# Recognition of MhqR by a helical minibinder

The target was the *Bacillus subtilis* HTH-type transcriptional regulator MhqR: MTEKSLKLFIVLSRAYRSINDHMNKHIHKHGLNPTEFAVLELLYHKGDQPLQQIGDKILLASGSITYVVDKLEQKELLIRKASPTDRRVTFAQITEKGIGLLNDIFPDHAAEIDEMISVLSEEEVEMCTEMLKRVGLNAKQFHNK

The 74-residue starting binder was: DDDSEKDSEELFFIYHIFSIAREQLEEGKASKKAIKKAMKELREMFPDLSEENKEDMEFMYDSLISLAEFLESQ

Here is the predicted structure of the unmutated complex.
């Protein structure tokens, strides 16, 4: 019992880490770090954003959003725009080049995850998902005590 | 064959945001307050999520809040 539970915990932790590390490397192959990718994703999904709001939406705790936006602008993946009604407000807008890059990345992301999981049958994926949900929900109750 | 893969893209974005949040929290660069603010933003950004994806998002959020509370108690 205890030995099997400890083994499951270790295996789960290592599987998560391995998958996550690979996906981050996949993003880097496209010339982005994870934070740059998240900024582009935000702009892709929700359109133009005021610079001050981007950090809150992707959970950048520092004042580094200017640096990230500078890097993306240097790569021509976004541009800065002044608000026509309030010149003190600067918006970031994804470019056609940025949209094109994300349209290349998104299918590859899904395919990479599917390939890593493909050692399991569809039934095994469904069963594993349900079992991990149950364990996670039970663990959550312990934090409330 | 299906552009409804947009739901998958949105879920991957949400997952990615929570991955960044967890990393920053573990590095001491994020707080429970910051995570709550980010979650409010995520709910507003994706009001049309399927019930299943919304449950996944809320589960990830609850996990992060639990971690934040633990780290604050250390």
């Amino acid at each position: 019992m205890t030995e099997k539970s400890l083994k499951l915990f270790i295996v789960l932790s290592r599987a998560y880490r391995s998958i996550n590390d690979h996906m981050n490397k996949h993003i880097h192959k496209h010339g982005l770090n994870p934070t740059e990718f998240a900024v582009l994703e935000l702009l892709y999904h929700k359109g133009d954003q005021p610079l001050q709001q981007i950090g809150d939406k992707i959970l950048l705790a520092s004042g580094s959003i200017t640096y990230v936006v500078d890097k993306l602008e240097q790569k021509e993946l976004l541009i800065r725009k002044a608000s026509p009604t309030d010149r003190r407000v600067t918006f970031a807008q994804i470019t056609e080049k940025g949209i094109g890059l994300l349209n290349d990345i998104f299918p590859d992301h899904a395919a990479e995850i599917d390939e890593m999981i493909s050692v399991l049958s569809e039934e095994e994926v469904e069963m594993c998902t349900e079992m991990l949900k149950r364990v996670g929900l039970n663990a959550k109750q312990f934090h409330n005590k | 064959d299906d552009d409804s893969e947009k739901d998958s893209e949105e879920l991957f974005f949400i997952y990615h945001i929570f991955s960044i949040a967890r990393e920053q929290l573990e590095e001491g660069k994020a707080s429970k307050k910051a995570i709550k603010k980010a979650m409010k933003e995520l709910r507003e950004m994706f009001p049309d999520l399927s019930e299943e994806n919304k449950e996944d998002m809320e589960f990830m959020y609850d996990s992060l809040i639990s971690l934040a509370e633990f780290l604050e108690s250390q």

Binder helix 1 lay against target P34, F37, A38, E41, L42 and H45. Helix 2 met target K46 and the stretch from D56 to L59, where charged and hydrophobic side chains adjoin, and helix 3 reached target K133, L137 and K140. All structures and binding effects here came from computation, not experiment. Each variant was compared with its template, the best design up to that point.

## A21I, A30F and F46E

Binder A21 touched target L59, while in the loops A30 had no steady partner and F46 met target H45. With A21I, A30F and F46E, predicted binding went down. The complex could not be modelled reliably, leaving the cause unknown, and the starting design remained the template.

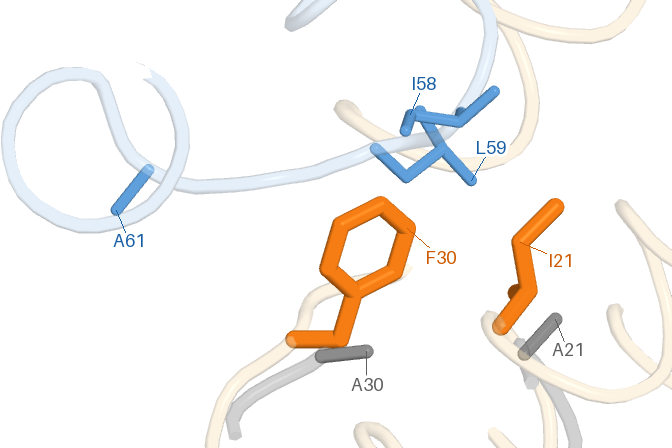
A21I and A30F near target I58, L59 and A61, with old side chains gray, new ones orange and target residues blue. Dashes in these pictures mark polar contacts in a single prediction; the text goes by what most predictions agree on, which may be fewer bonds.

## M45D

In helix 2, M45 rested against target L42, K46 and K57. Applied alone, M45D was predicted to benefit binding, and it entered the template. Aspartate kept a backbone hydrogen bond to target K46 and added a salt bridge to K57. Beside two lysines, negative charge probably mattered more than hydrophobic bulk.

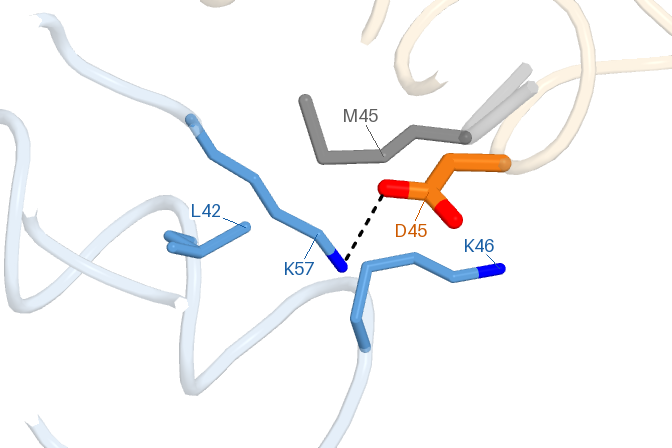
M45D beside target L42, K46 and K57.

## S8R, F13Y and H16R

In helix 1, S8 lacked a steady contact, F13 covered target A38, E41, L42 and H45, and H16 hydrogen-bonded to target P34 and E41. Computed affinity improved with S8R, F13Y and H16R, and all were carried forward. R16 formed a salt bridge with target E41, a plausible contribution that was not isolated.

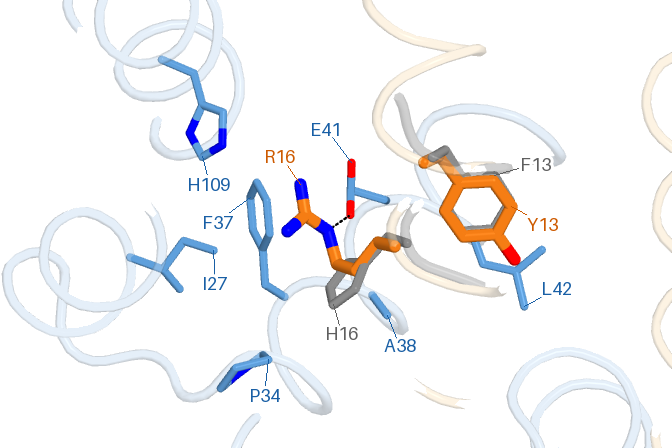
H16R and F13Y near target F37, A38, E41 and L42.

## D45W and S66D

Binder D45 paired with target K57, and S66 in helix 3 touched target H143. The modelled D45W/S66D complex was far weaker than the template's. W45 reached target L42 and Q49, and D66 hydrogen-bonded to target H143, but these contacts apparently could not replace the aspartate's salt bridge.

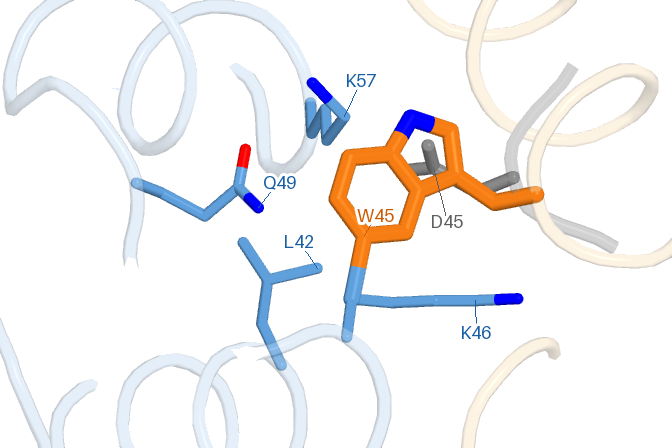
D45W among target L42, K46, Q49 and K57.

## A21M, A34Y and A38K

Binder A21 and A34 grazed target L59, and A38 pressed against it. The model suggested that A21M, A34Y and A38K left affinity far lower. K38 hydrogen-bonded to the backbone of target D56, while binder K37 lost its salt bridge to that residue, perhaps displaced by the new lysine.

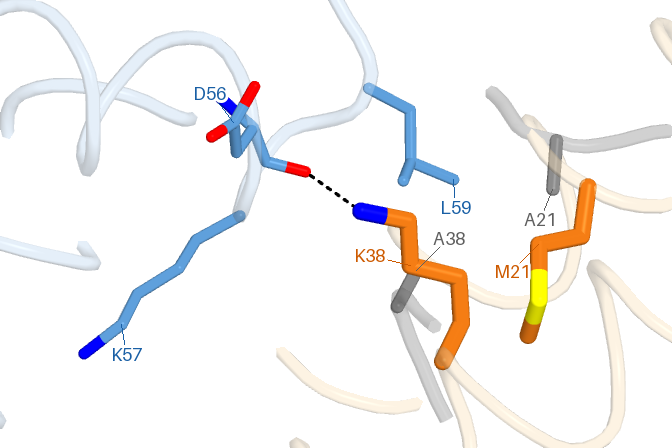
A38K and A21M near target D56, K57 and L59.

## Y13F, R16T and Q24R

Binder Y13 and R16 both engaged target E41, and Q24 brushed target L59. With Y13F, R16T and Q24R, the variant was expected to bind far less avidly. R24 hydrogen-bonded to the backbone of target L59, but T16 offered target E41 only a neutral hydrogen bond. Losing the ion pair was a likely cost.

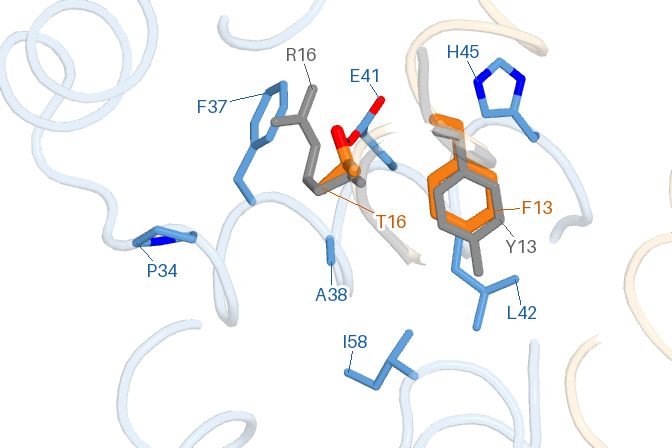
Y13F and R16T near target A38, E41 and H45.

## E9I, Q24W and E41D

Binder E9, Q24 and E41 lay by target F106, L59 and K57, respectively. Predicted binding stayed about level after E9I, Q24W and E41D, so the template stood. I9 added contact with target H45, possibly offsetting the lost bridge from binder K37 to target D56. The tryptophan remained peripheral.

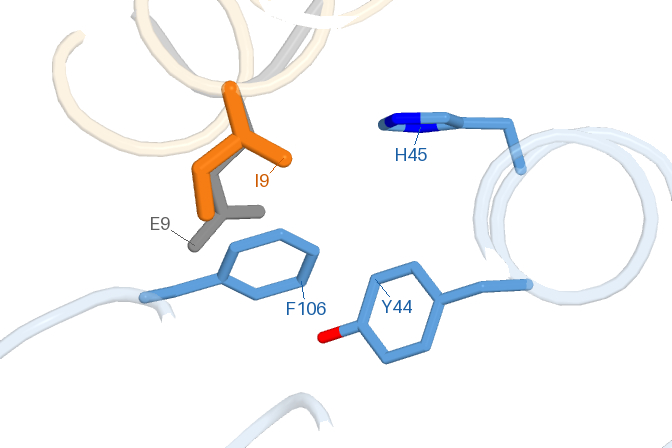
E9I beside target Y44, H45 and F106.

## E52Y and S66H

In helix 3, E52 formed a salt bridge with target K133, and S66 met target H143. E52Y and S66H together were predicted to be detrimental. Y52 lay against target K133 and L137, while H66 scarcely reached target H143. Aromatic packing may have been a poor exchange for charge pairing.

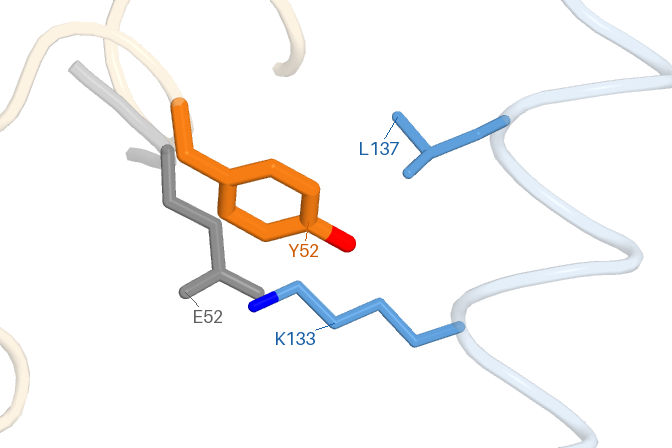
E52Y near target K133 and L137, with the old binder superimposed on the new pose.

## E9R and D45M

Binder E9 touched target F106, and D45 paired with target K57. Computed affinity diminished with E9R and D45M. R9 hydrogen-bonded to target Y44 and M45 regained target L42, but the aspartate's salt bridge was gone, consistent with its earlier advantage over methionine.

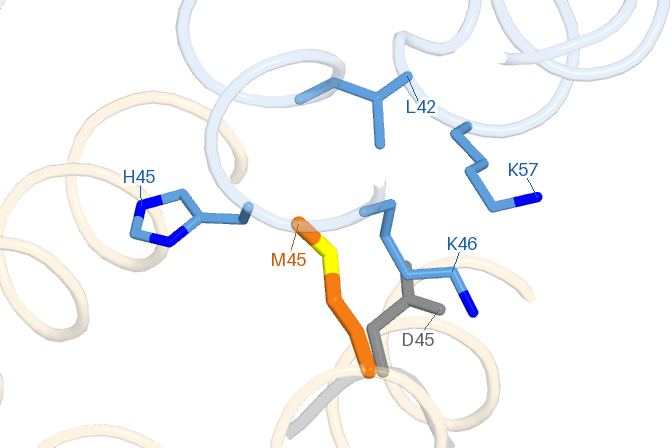
D45M among target L42, H45, K46 and K57.

## R16D, D45M and S66E

Binder R16 and D45 bridged to target E41 and K57, and S66 touched target H143. The R16D/D45M/S66E variant was predicted to bind far less tightly. No dependable structure emerged, but removing both ion pairs and placing an acid near target E41 offered a plausible explanation.

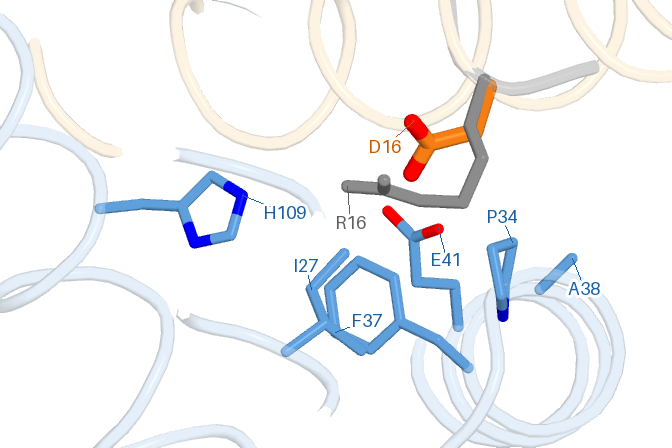
R16D near target F37, A38, E41 and H109.

## R8V, E9Y and Y13F

Binder R8 grazed target A110, E9 met target F106, and Y13 covered target E41, L42 and H45. The model put affinity lower with R8V, E9Y and Y13F. V8 had no steady partner, whereas both rings kept their predecessors' contacts. Binder F12 lost target H109, but no single cause stood out.

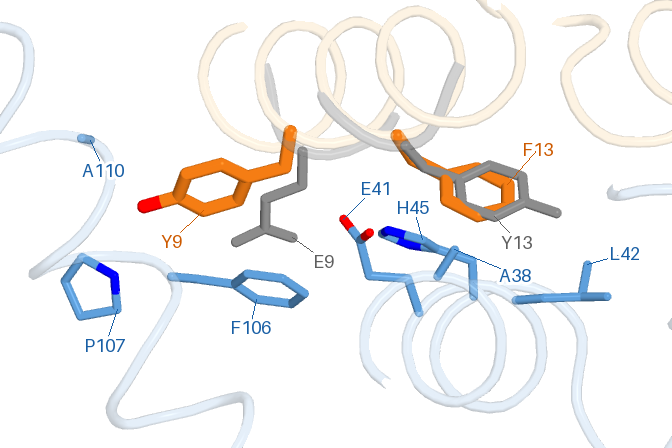
Y13F and E9Y near target E41, H45 and F106.

## E9Q, A38F and F59L

Binder E9 touched target F106, A38 met target L59, and F59 spanned target G136, L137 and K140. With E9Q, A38F and F59L, the variant was expected to bind more avidly and became the template. F38 spread across target K57, I58 and L59, while the other two gained no partners, suggesting that the ring supplied useful hydrophobic coverage.

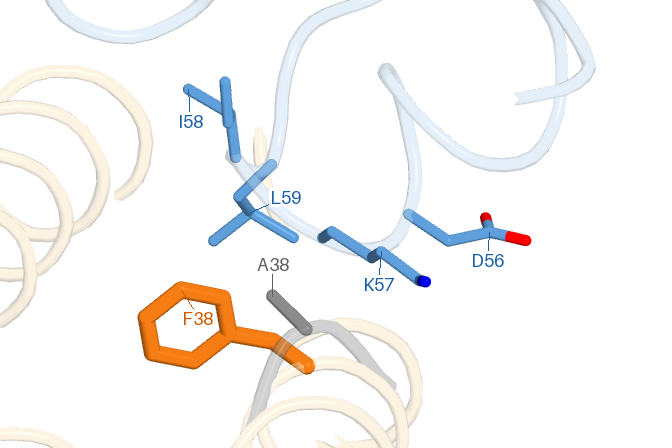
A38F beside target D56, K57, I58 and L59.

## E10Y and Y15F

In helix 1, E10 rested on target H45, and Y15 skimmed target Y16 and N20. Predicted binding rose slightly with E10Y and Y15F, and both were kept. Their partners were unchanged, so the gain may have been indirect: binder E52 and D56 formed salt bridges with target K133.

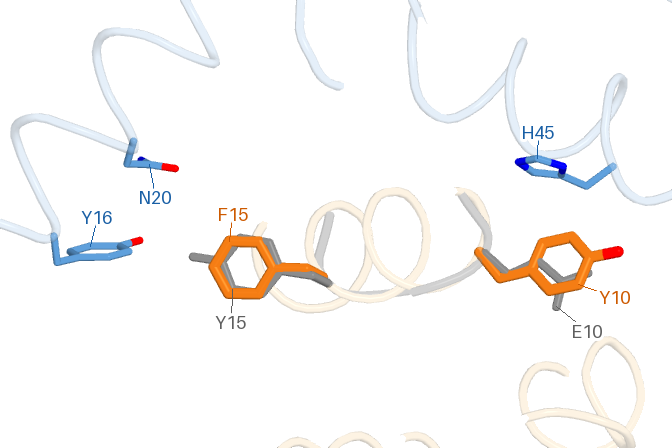
E10Y and Y15F near target Y16, N20 and H45.

## S4A, I17V and S19N

Binder I17 touched target I58, while S4 and S19 had no steady partners. S4A, I17V and S19N were predicted to be roughly neutral together and were not adopted. The shorter V17 still reached target I58, and N19 only brushed target Y16, which may explain the tolerance.

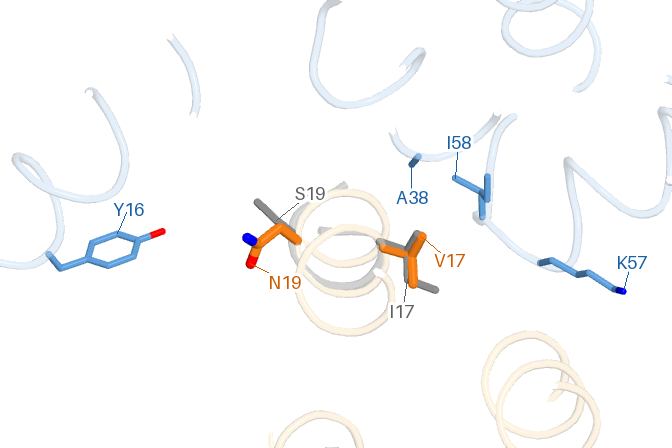
I17V and S19N near target Y16 and I58.

## S4A, Y10E and S66A

Binder S4 made no lasting contact, Y10 met target H45, and S66 grazed target H143. Computed affinity was essentially retained with S4A, Y10E and S66A, and the template stood. E10 still touched target H45 and A66 settled against target H143, suggesting some latitude at these positions.

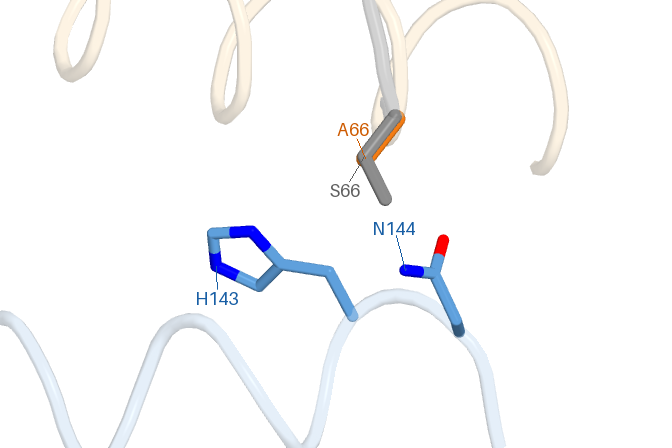
S66A beside target H143 and N144.

## S19N, I35V and E41L

Binder S19 lacked a steady partner, I35 brushed target L59, and E41 touched target K57 close to the like-charged D56. The modelled S19N/I35V/E41L complex was slightly tighter, and all three substitutions were kept. L41 lay against target D56 and K57, plausibly relieving repulsion, while N19 and V35 made only marginal contacts.

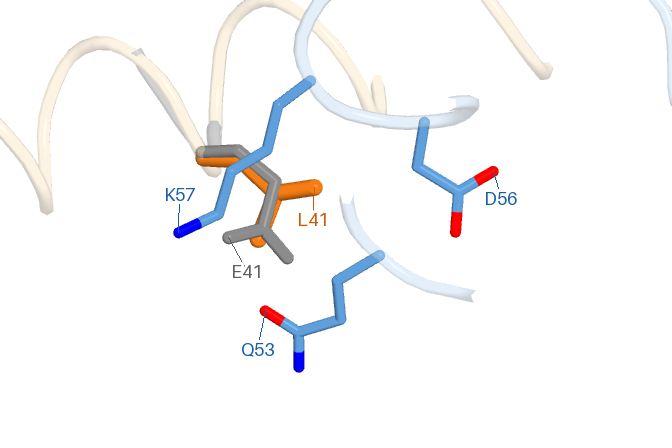
E41L beside target Q53, D56 and K57.

## Q24R, L41D and D45M

Binder Q24 touched target L60, L41 covered target D56 and K57, and D45 bridged to that lysine. The model suggested that Q24R, L41D and D45M left affinity far lower. R24 hydrogen-bonded to target T35 and L59, apparently too little to offset a lost salt bridge and reduced packing around target I58.

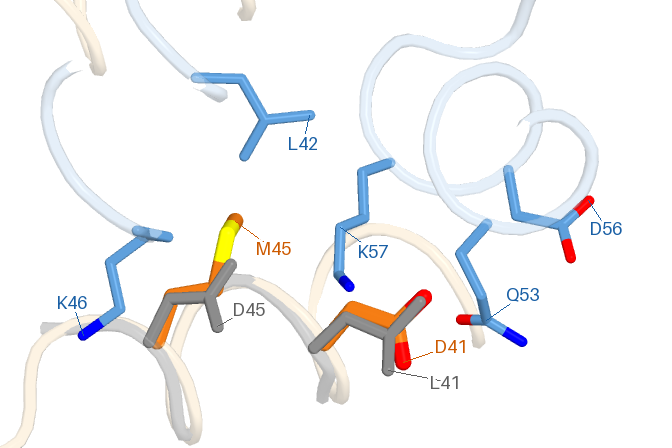
D45M and L41D near target K46, D56 and K57.

## Q9F, F12N and K37R

Binder Q9 met target H45 and F106, F12 touched target I113, and K37 paired with target D56. With Q9F, F12N and K37R, the variant was expected to bind less avidly. F9 and R37 preserved those contacts, but the smaller, polar N12 hardly reached target I113, suggesting a cost in hydrophobic packing.

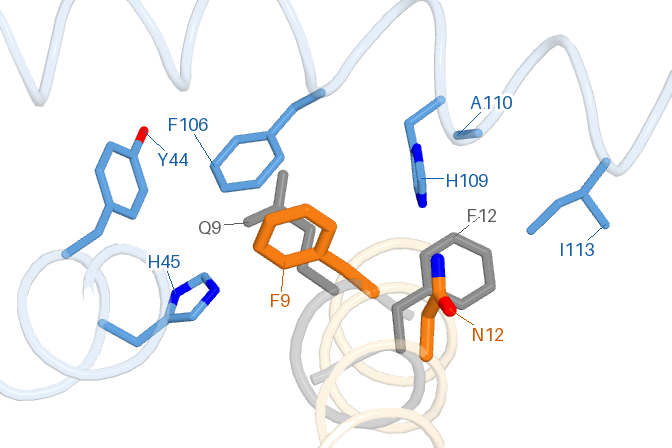
Q9F and F12N near target H45, F106, H109 and I113.

## Q9E, Y13F and I20L

Binder Q9 and Y13 both touched target H45, and I20 nestled among target T35, I58 and L60. Predicted binding fell with Q9E, Y13F and I20L. F13 kept the tyrosine's partners, but E9 loosened its contacts and L20 shifted to target P34. Isoleucine's branching may have fitted better, although this was not tested alone.

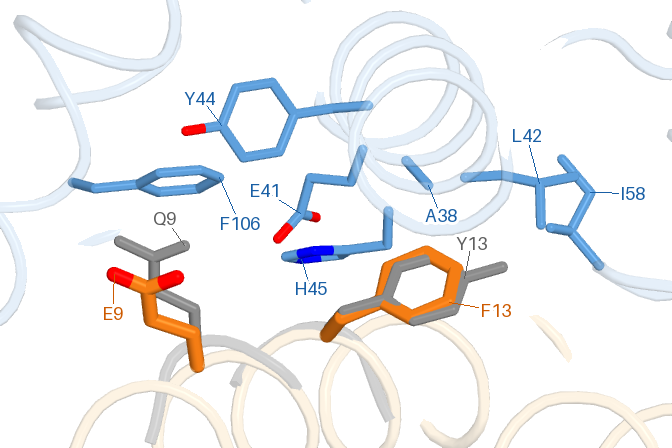
Y13F and Q9E near target E41, H45 and F106.

## What MhqR wants from a binder

The best design, predicted to bind far better than the start and with a confidently modelled interface, was the template formed by adding S19N, I35V and E41L: DDDSEKDRQYLFYIFRIFNIAREQLEEGKASKKAVKKFMKLLREDFPDLSEENKEDMELMYDSLISLAEFLESQ

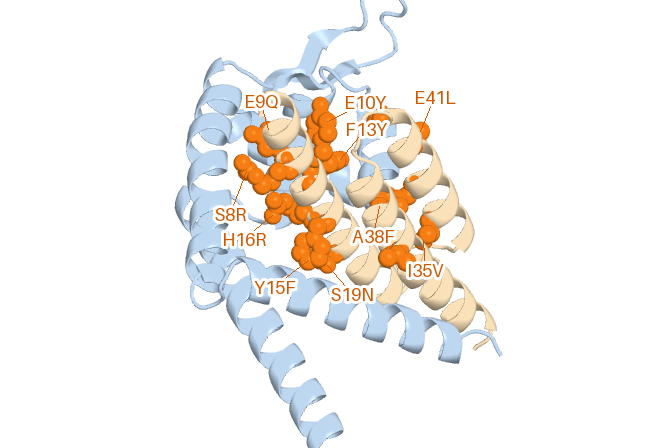
The final complex, with the target pale blue, the binder pale orange and side chains that differ from the start as orange spheres.

The predictions favored complementary charges, most clearly aspartate at binder position 45 beside target K46 and K57, the only substitution isolated. They also favored designs with arginine at position 16, facing target E41. Binder K37 and D62 supplied further salt bridges to target D56 and K140.

Around these pairs, the favored binder covered target I58, L59 and L60 with hydrophobic I17, I20 and F38. It placed aromatic F12 against target I113, Y13 against target L42 and H45, and uncharged L41 beside target D56. These preferences were less certain, because they rested on combined substitutions.

The predictions disfavored variants that removed the charge at binder position 16 or 45, put lysine at 38, or made position 12 small and polar. New hydrogen bonds elsewhere did not rescue them.